Interviewer: The target is the molybdopterin synthase sulfur carrier subunit from Marinomonas: MAKIKVVYFASIKEMLGKDSEVIELDASLSVSDLKERLASQYAQPELASSKTKAAIDQEFARDGDIIDPLSVTEVAFFPPVTGG

The starting design is an antibody Fv: VH: DVQLQESGPSLVKPSQTLSLTCSVTGDSVTSSIWSWIRKFPGNRLEYMGYVSPSGDTGYNPSLKSRISITRDTSKNQYYLDLNSVTTEDTATYYCANLKRGYWGQGTLVTVSA VL: DIVLTQSPATLSVTPGNSVSLSCRASQSIYNFLHWYQQKSHESPRLLIKAATTLMSGIPSRFSGSGSGTDFTLSINSVETEDFGMYFCQQSLIEPRTFGGGTKLEIK

Here is the predicted structure of the unmutated complex.
């Protein structure tokens, strides 16, 4: 089991009532898989939406990107940014 | 230690394709996101694009019709092709791993008739 | 694209004095802002990651602060090796973008 920090910004932080947590992973998973796991855990289906954006170790990430708990230390979730 | 080294021509004629190679040592070209960045005269930096561990690419929209980034895992290299160059493409080109803060030495490419 | 505006464009300083360099983003990028130093004829060097995290091997006279849209790189007691270009870079939204740079030069 490896631990990663999950950080929540803006409306995602407000939705969940916390700004971060540590979760344990026993295998790699995609960003979308982690979203679905957290959405189920918190009963917040919007968290699994494609509108919920992610970053892996302070670099933007796509839903299909893989989180390898042996090399990733932090994943962030945040709402869509407006404007260009 | 991770090291990146750019190689390719220093002079390219307008309308030709600029082709550069980045040789990576100390890490695998499939282990991370690997990027190309260029620095224009006057010190402006432009992010050009990347290749991911899965082989997917992402390109700056300003270059999207002209840029191609590829890799060769057996040589542990990745490549930049920039089509239809003009004198405005004169710049120092860097390969880089931005996550880890590793950059090549940079190679100046001049586009001139 | 997210525009990063750095000010001032040029900053002249006598060694031993302290300076602050500004980077302002066109929209919130949370803490996804990174600072680079580039000296003449060298590759950029990552100084500060995620607005505030000092990279290993970077002197403690460098520090970063800010979040959202306004970010600052501070250098306490500038040394002669610190002169050169400083760039901010955002990693929140494709395409990644750089600021226009601040040239730190001897007064």
């Amino acid at each position: 089991m490896a631990k990663i920090k999950v950080v929540y910004f803006a409306s995602i932080k407000e939705m969940l009532g916390k700004d971060s947590e540590v979760i344990e992973l026993d295998a790699s998973l995609s960003v979308s898989d982690l979203k679905e796991r957290l959405a189920s855990q918190y009963a917040q289906p919007e968290l699994a939406s494609s509108k919920t954006k992610a970053a892996i170790d302070q670099e933007f990430a796509r839903d299909g990107d893989i989180i390898d708990p042996l090399s990733v230390t932090e994943v962030a979730f945040f709402p869509p940014v407006t404007g260009g | 230690d991770v090291q990146l080294q750019e190689s390719g021509p220093s002079l390219v004629k307008p309308s030709q394709t600029l082709s550069l190679t980045c040789s990576v040592t100390g890490d695998s070209v499939t282990s991370s996101i690997w990027s190309w960045i260029r620095k224009f005269p006057g010190n402006r930096l432009e992010y050009m694009g990347y290749v991911s561990p899965s082989g997917d690419t992402g390109y700056n929209p300003s270059l999207k019709s002209r840029i191609s980034i590829t890799r060769d895992t057996s040589k542990n290299q990745y490549y930049l092709d920039l089509n239809s160059v003009t004198t405005e493409d004169t710049a120092t080109y860097y390969c880089a791993n931005l996550k880890r803060g590793y950059w090549g030495q940079g190679t100046l490419v001049t586009v001139s008739a | 694209d997210i525009v990063l505006t750095q000010s001032p464009a040029t900053l002249s300083v006598t060694p031993g004095n302290s300076v602050s360099l500004s980077c302002r983003a066109s929209q919130s990028i949370y803490n996804f802002l990174h600072w680079y130093q580039q000296k003449s004829h060298e590759s950029p060097r990552l100084l500060i990651k995620a607005a505030t995290t000092l990279m290993s091997g970077i002197p403690s006279r460098f520090s970063g602060s800010g979040s959202g849209t306004d970010f600052t790189l501070s250098i306490n007691s500038v040394e002669t090796e610190d002169f050169g270009m400083y760039f901010c870079q955002q990693s929140l939204i494709e395409p990644r973008t750089f600021g226009g740079g601040t040239k730190l030069e001897i007064k």

How does it sit?

Designer: Every structure and outcome here is a structural model's prediction, plausible but unverified by measurement. H: and L: mark the heavy and light chains, each numbered sequentially; unprefixed residues are the target's. L:Y30, L:F32 and L:L92 cover a hydrophobic patch around strand residues F9 and F78. CDR-L3 runs along the loop at Q58 to F60, while H:K99, L:R96 and L:E94 form salt bridges with D57, E59 and R62, respectively.

Interviewer: The first trial combines H:Y50F and L:F32L. H:Y50 hydrogen-bonds to R62, and L:F32 rests against F9, A55 and Q58. Is the variant stickier?

Designer: No, it is predicted to be far less sticky, with no reliable placement on the target. Losing the hydroxyl or the aromatic ring could be responsible.

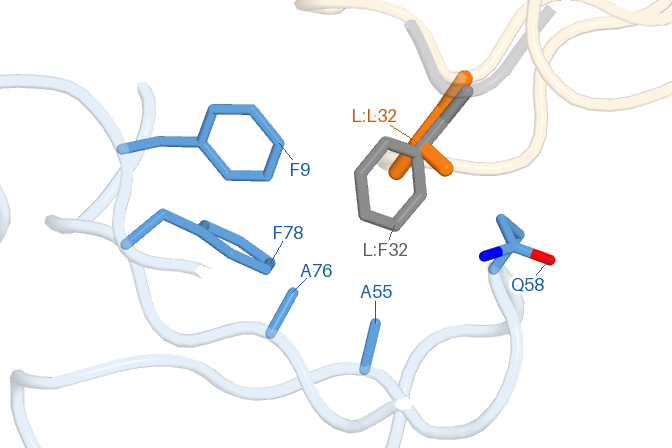
L:F32L, laid onto the earlier pose near F9, A55 and Q58, with the old side chain gray, the new orange and target residues blue. Throughout, dashed lines are the polar contacts of just the one model drawn; the discussion ignores those that don't recur across predictions.

Interviewer: Next come L:L92P and L:E94N. L:L92 touches F78; L:E94 touches F60 and pairs with R62. True or false: this costs binding.

Designer: True, the model predicts a loss and leaves the pose uncertain. Proline may distort CDR-L3, and asparagine cannot form a salt bridge.

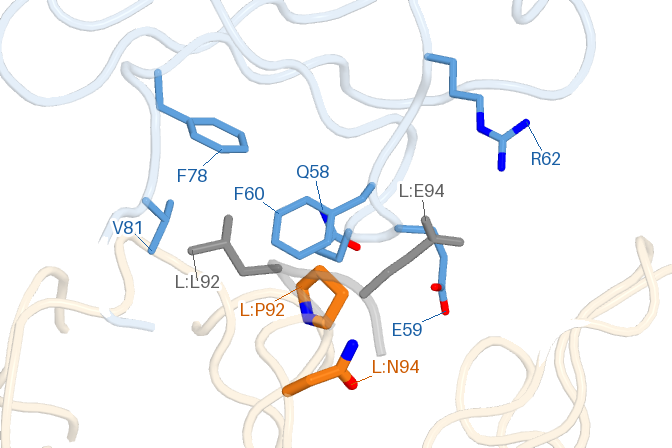
L:L92P and L:E94N near F60, R62 and F78.

Interviewer: Take H:K99R, L:I93G and L:E94G. The old residues contact D57, V81, and F60 plus R62, respectively. A weaker or stronger partner?

Designer: Apparently neither, by prediction. H:R99 keeps the D57 bridge and reaches E59, while both glycines lose contact. Gains may offset losses, but the L:E94 bridge looks dispensable here.

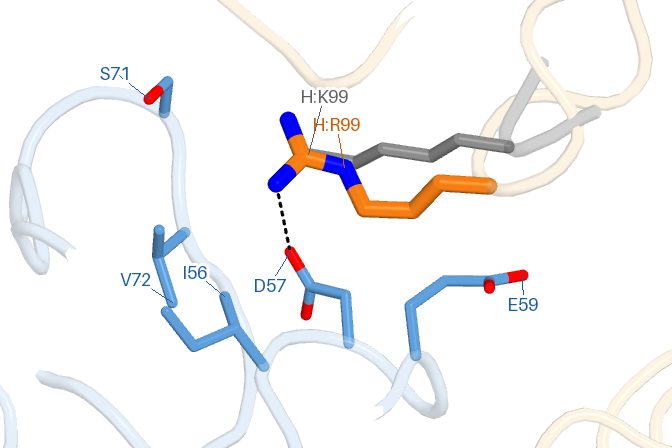
H:K99R near D57 and E59.

Interviewer: I'm tempted to drop the trial of H:G58S, H:L98N and L:F32L. The first two positions graze R62 and E59; L:F32 covers F9, A55 and Q58. Would I miss a better binder?

Designer: No, predicted binding falls steeply, with no dependable pose. Both variants carrying L:F32L fare very badly, suggesting that the ring matters, though neither isolates it.

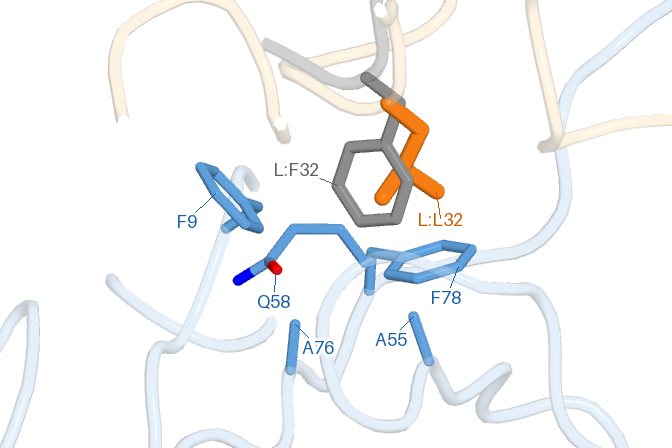
L:F32L near F9, A55 and Q58.

Interviewer: L:Q27 hydrogen-bonds to the T82 backbone, and L:R96 pairs with E59 and touches F60. Do L:Q27H and L:R96F improve on the incumbent, our best so far?

Designer: No, they are a predicted step backward, and the placement is uncertain. Rigid rings may fit poorly where flexible polar side chains sat.

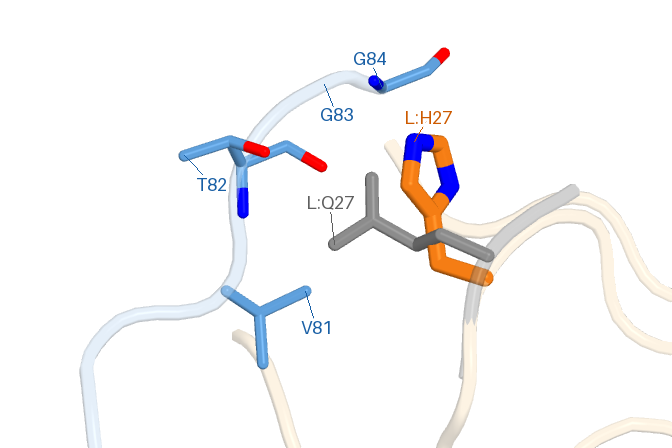
L:Q27H near V81 and T82.

Interviewer: L:Q27M replaces that same T82 partner. It comes with L:S91I, where serine touches E59 and hydrogen-bonds to the backbones of Q58 and F60. Stickier?

Designer: No, far less sticky in the model, with no trustworthy pose. Both side chains lose hydrogen-bonding groups, and branched isoleucine may crowd the target's loop.

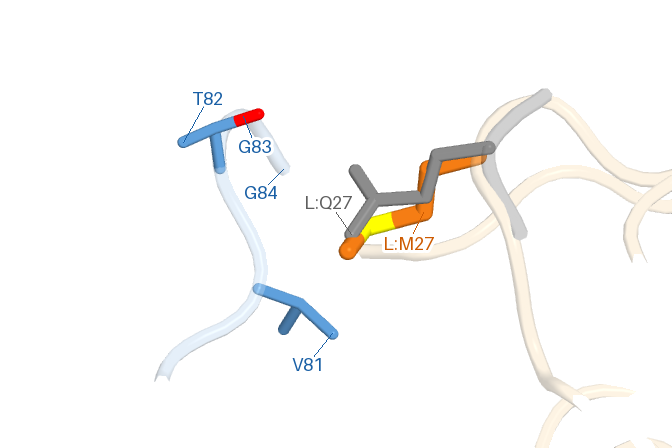
L:Q27M, laid onto the earlier pose near V81 and T82.

Interviewer: True or false: H:Y50W alone, replacing the tyrosine that hydrogen-bonds to R62, costs binding.

Designer: False; predicted binding is retained. Tryptophan lies against R62, and that contact may compensate for the hydrogen bond. The incumbent stays.

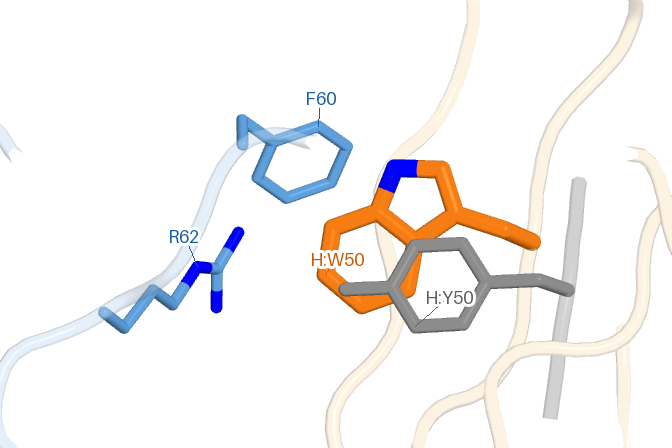
H:Y50W near F60 and R62.

Interviewer: What about H:L98R with L:S28V? H:L98 brushes E59, and L:S28 has no lasting contact. Weaker or stronger?

Designer: Weaker, the model suggests, and it cannot settle on a pose. Arginine near E59 sounds attractive, but the contacts don't explain this result.

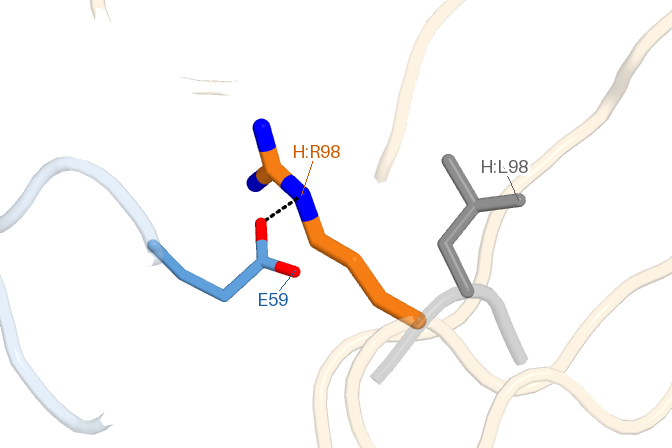
H:L98R near E59.

Interviewer: H:S52R changes a residue without steady contact, and H:K99R changes the D57 partner. Would dropping this pair mean missing a better binder?

Designer: Yes, keep it; predicted binding improves, making this the incumbent. H:R52 bridges to D65 and leans on R62 despite their like charges. H:R99 touches D57 and E59, though without the salt bridge. Reaching D65 plausibly helps, but neither mutation is isolated.

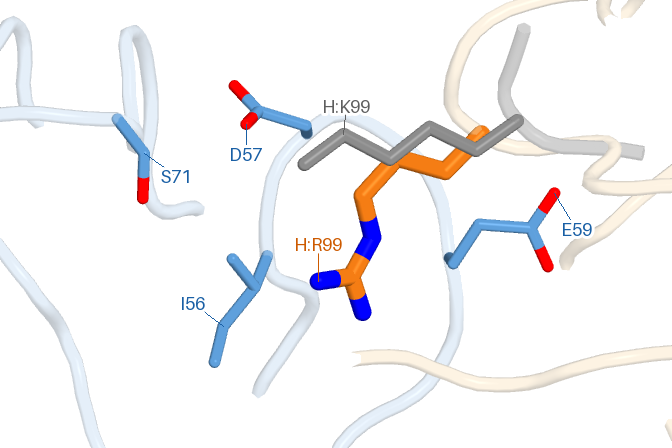
H:K99R near D57 and E59.

Interviewer: Next are H:D56N, L:S91N and L:I93L. The old residues graze R62, bond to the Q58 backbone and touch V81, respectively. An improvement?

Designer: No, a predicted step backward. Both light-chain contacts survive, while H:N56 loses touch. Removing a negative charge near R62 or enlarging L:S91 might be the cost.

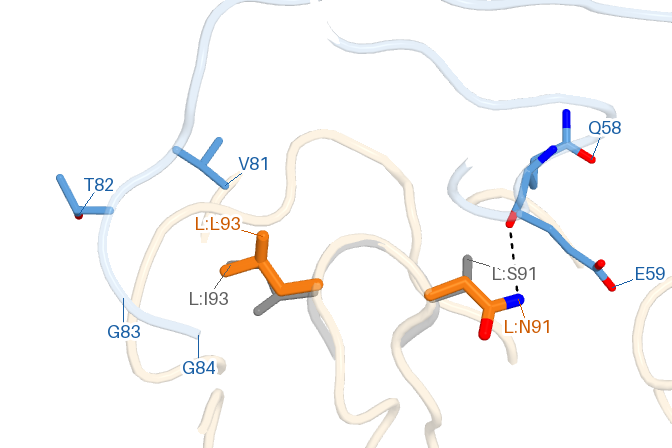
L:S91N and L:I93L near Q58, E59 and V81.

Interviewer: L:Y30 sits against F9, A10 and F78. Does L:Y30F make the binder stickier?

Designer: No, about equally sticky in the prediction, so it isn't adopted. Phenylalanine keeps those contacts and adds V81, suggesting that the hydroxyl contributes little.

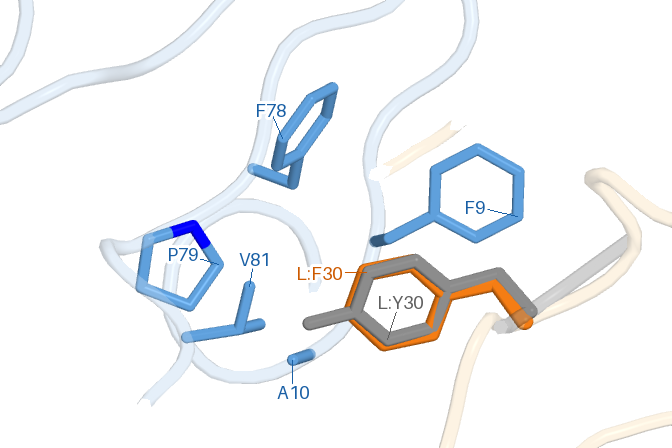
L:Y30F near F9, A10, F78 and V81.

Interviewer: H:P53 has no steady contact; L:R96 pairs with E59 and touches F60. True or false: H:P53Q with L:R96M costs binding.

Designer: False; it gains predicted binding and becomes the incumbent. Methionine lies against E59 and F60, while H:Q53 stays off the target. Flexible packing may substitute for the salt bridge, or removing proline may relax CDR-H2.

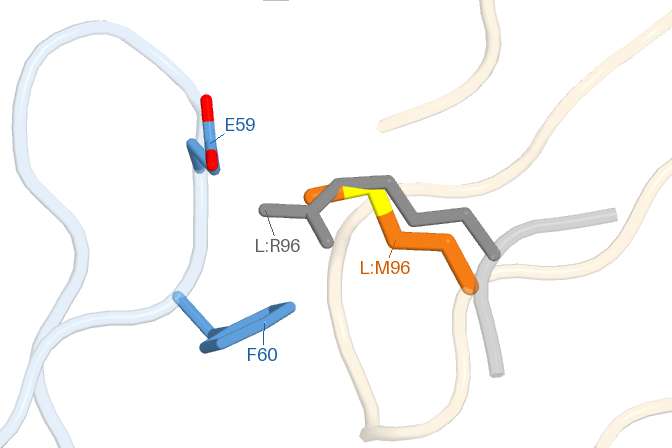
L:R96M near E59 and F60.

Interviewer: Now H:G58S, L:Y30F and L:M96R. H:G58 skims R62, L:Y30 covers F9, A10 and F78, and L:M96 touches E59 and F60. Weaker or stronger?

Designer: Weaker, it appears from the model. L:R96 regains the E59 bridge but loses F60, L:F30 trades A10 for V81, and H:S58 only skims R62. H:R99 gains contact with E59, and H:Y50 loses its R62 bond. No single cause stands out.

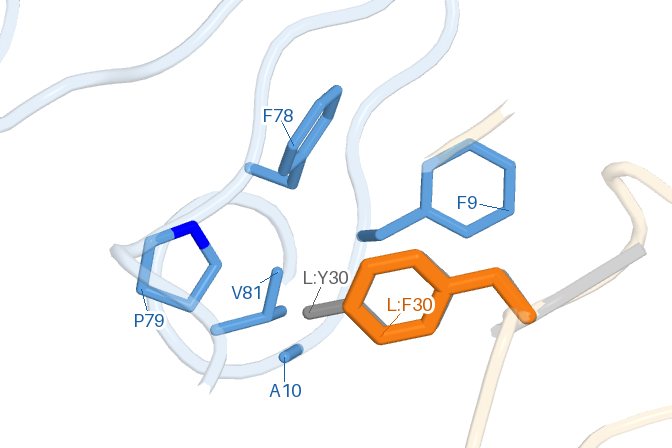
L:Y30F near F9, A10, F78 and V81.

Interviewer: L:Y30F and L:M96R return, replacing the same contacts, now with L:P95L at a position without steady contact. Would dropping this trial mean missing a better binder?

Designer: Yes, it is predicted to bind better and becomes the incumbent. L:F30 holds F9, A10 and F78, L:R96 bridges to E59, and H:R99 touches E59 too. H:Y50 loses F60, and L:I93 loses V81. L:L95 stays off the target, so it may reshape CDR-L3, although this trial also differs from the previous one by lacking H:G58S.

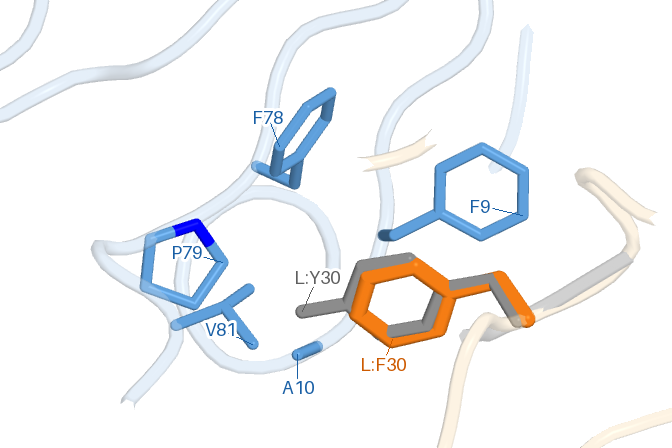
L:Y30F near F9, A10 and F78.

Interviewer: Consider H:G58T, L:Q27E and L:K49S. H:G58 grazes R62, L:Q27 now just brushes V81 to G83, and framework residue L:K49 touches Q58 and pairs with E59. An improvement?

Designer: No, it's predicted to be on par, and the incumbent stays. H:T58 hydrogen-bonds to R62, L:E27 bonds to T82 and touches V81, and H:D56 bridges to R62. Against that, the L:K49 bridge, the H:Y50 bond to R62 and an H:R99 contact with I56 disappear. The changes probably cancel.

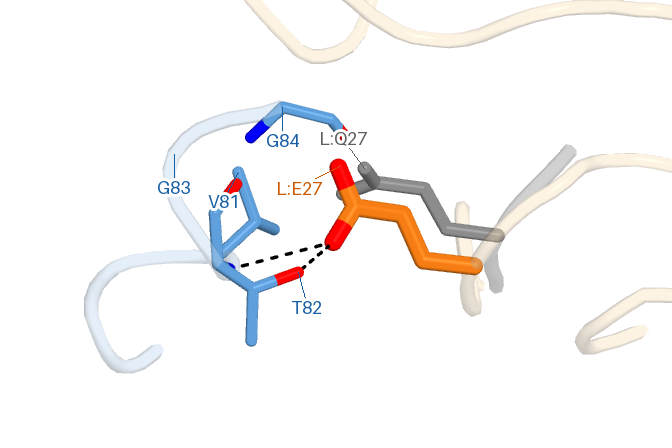
L:Q27E near V81 and T82.

Interviewer: Next are L:F30L, L:S91P and L:R96F. L:F30 covers F9, A10 and F78, L:S91 grips Q58 to F60, and L:R96 pairs with E59. Stickier?

Designer: No, far less sticky, the model says. L:L30 swaps A10 for V81, L:P91 loses the Q58 bond, and L:F96 touches E59 and F60 without a salt bridge. New bonds from H:R99 to E59 and L:K49 to Q58 don't rescue it. Every variant replacing L:S91 fares worse, hinting that serine fits best, though other mutations always accompany the change.

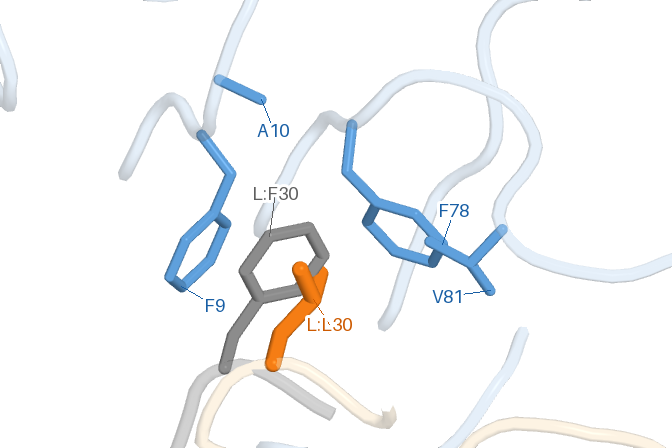
L:F30L near F9, A10, F78 and V81.

Interviewer: True or false: H:G58S alone, at the glycine grazing R62, costs binding.

Designer: False; predicted binding rises, and it becomes the incumbent. Serine still only grazes R62, and H:Y50 loses its bond there, so contacts don't explain the gain. Since H:G58S also appears in weaker variants, its value may depend on the surrounding sequence.

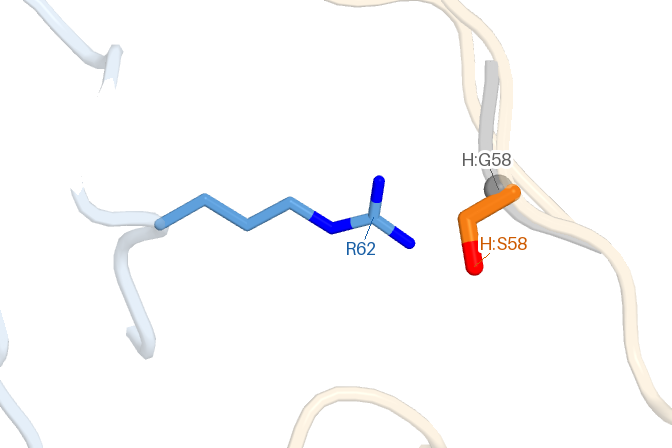
H:G58S near R62.

Interviewer: Which design is best overall?

Designer: That one, carrying H:S52R, H:P53Q, H:G58S, H:K99R, L:Y30F and L:P95L. It has a confidently modelled interface and is predicted to bind far better than the start: VH: DVQLQESGPSLVKPSQTLSLTCSVTGDSVTSSIWSWIRKFPGNRLEYMGYVRQSGDTSYNPSLKSRISITRDTSKNQYYLDLNSVTTEDTATYYCANLRRGYWGQGTLVTVSA VL: DIVLTQSPATLSVTPGNSVSLSCRASQSIFNFLHWYQQKSHESPRLLIKAATTLMSGIPSRFSGSGSGTDFTLSINSVETEDFGMYFCQQSLIELRTFGGGTKLEIK

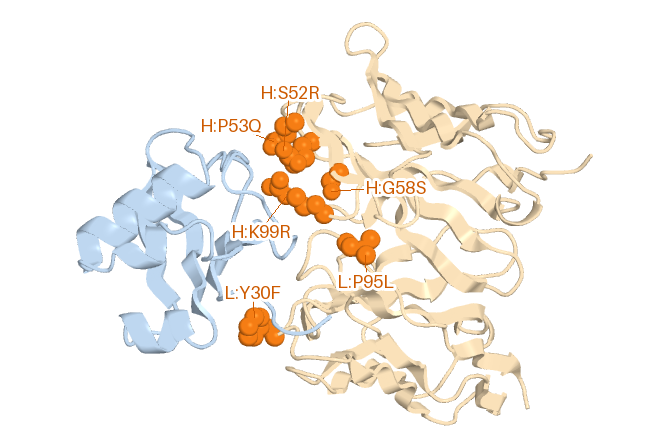
The final complex, with the target pale blue, the binder pale orange and side chains differing from the start as orange spheres.

Interviewer: What does this target want from a binder?

Designer: The predictions favor aromatic rings at L:30 and L:32 over F9 and F78, with hydrophobic L:L92 and L:I93 alongside, reaching V81. They favor small, polar L:S91 against the backbone of Q58 to F60, and a hydrogen-bonding side chain at L:27 for T82.

Positive charges suit the acidic residues: H:R99 for D57, H:R52 for D65, and L:K49 and L:R96 for E59, although methionine also serves at L:96. L:E94 complements R62, but looks less essential.

The predictions argue against leucine at L:30 or L:32, replacing L:S91, proline at L:92 and phenylalanine at L:96, though all that evidence comes from combined mutations.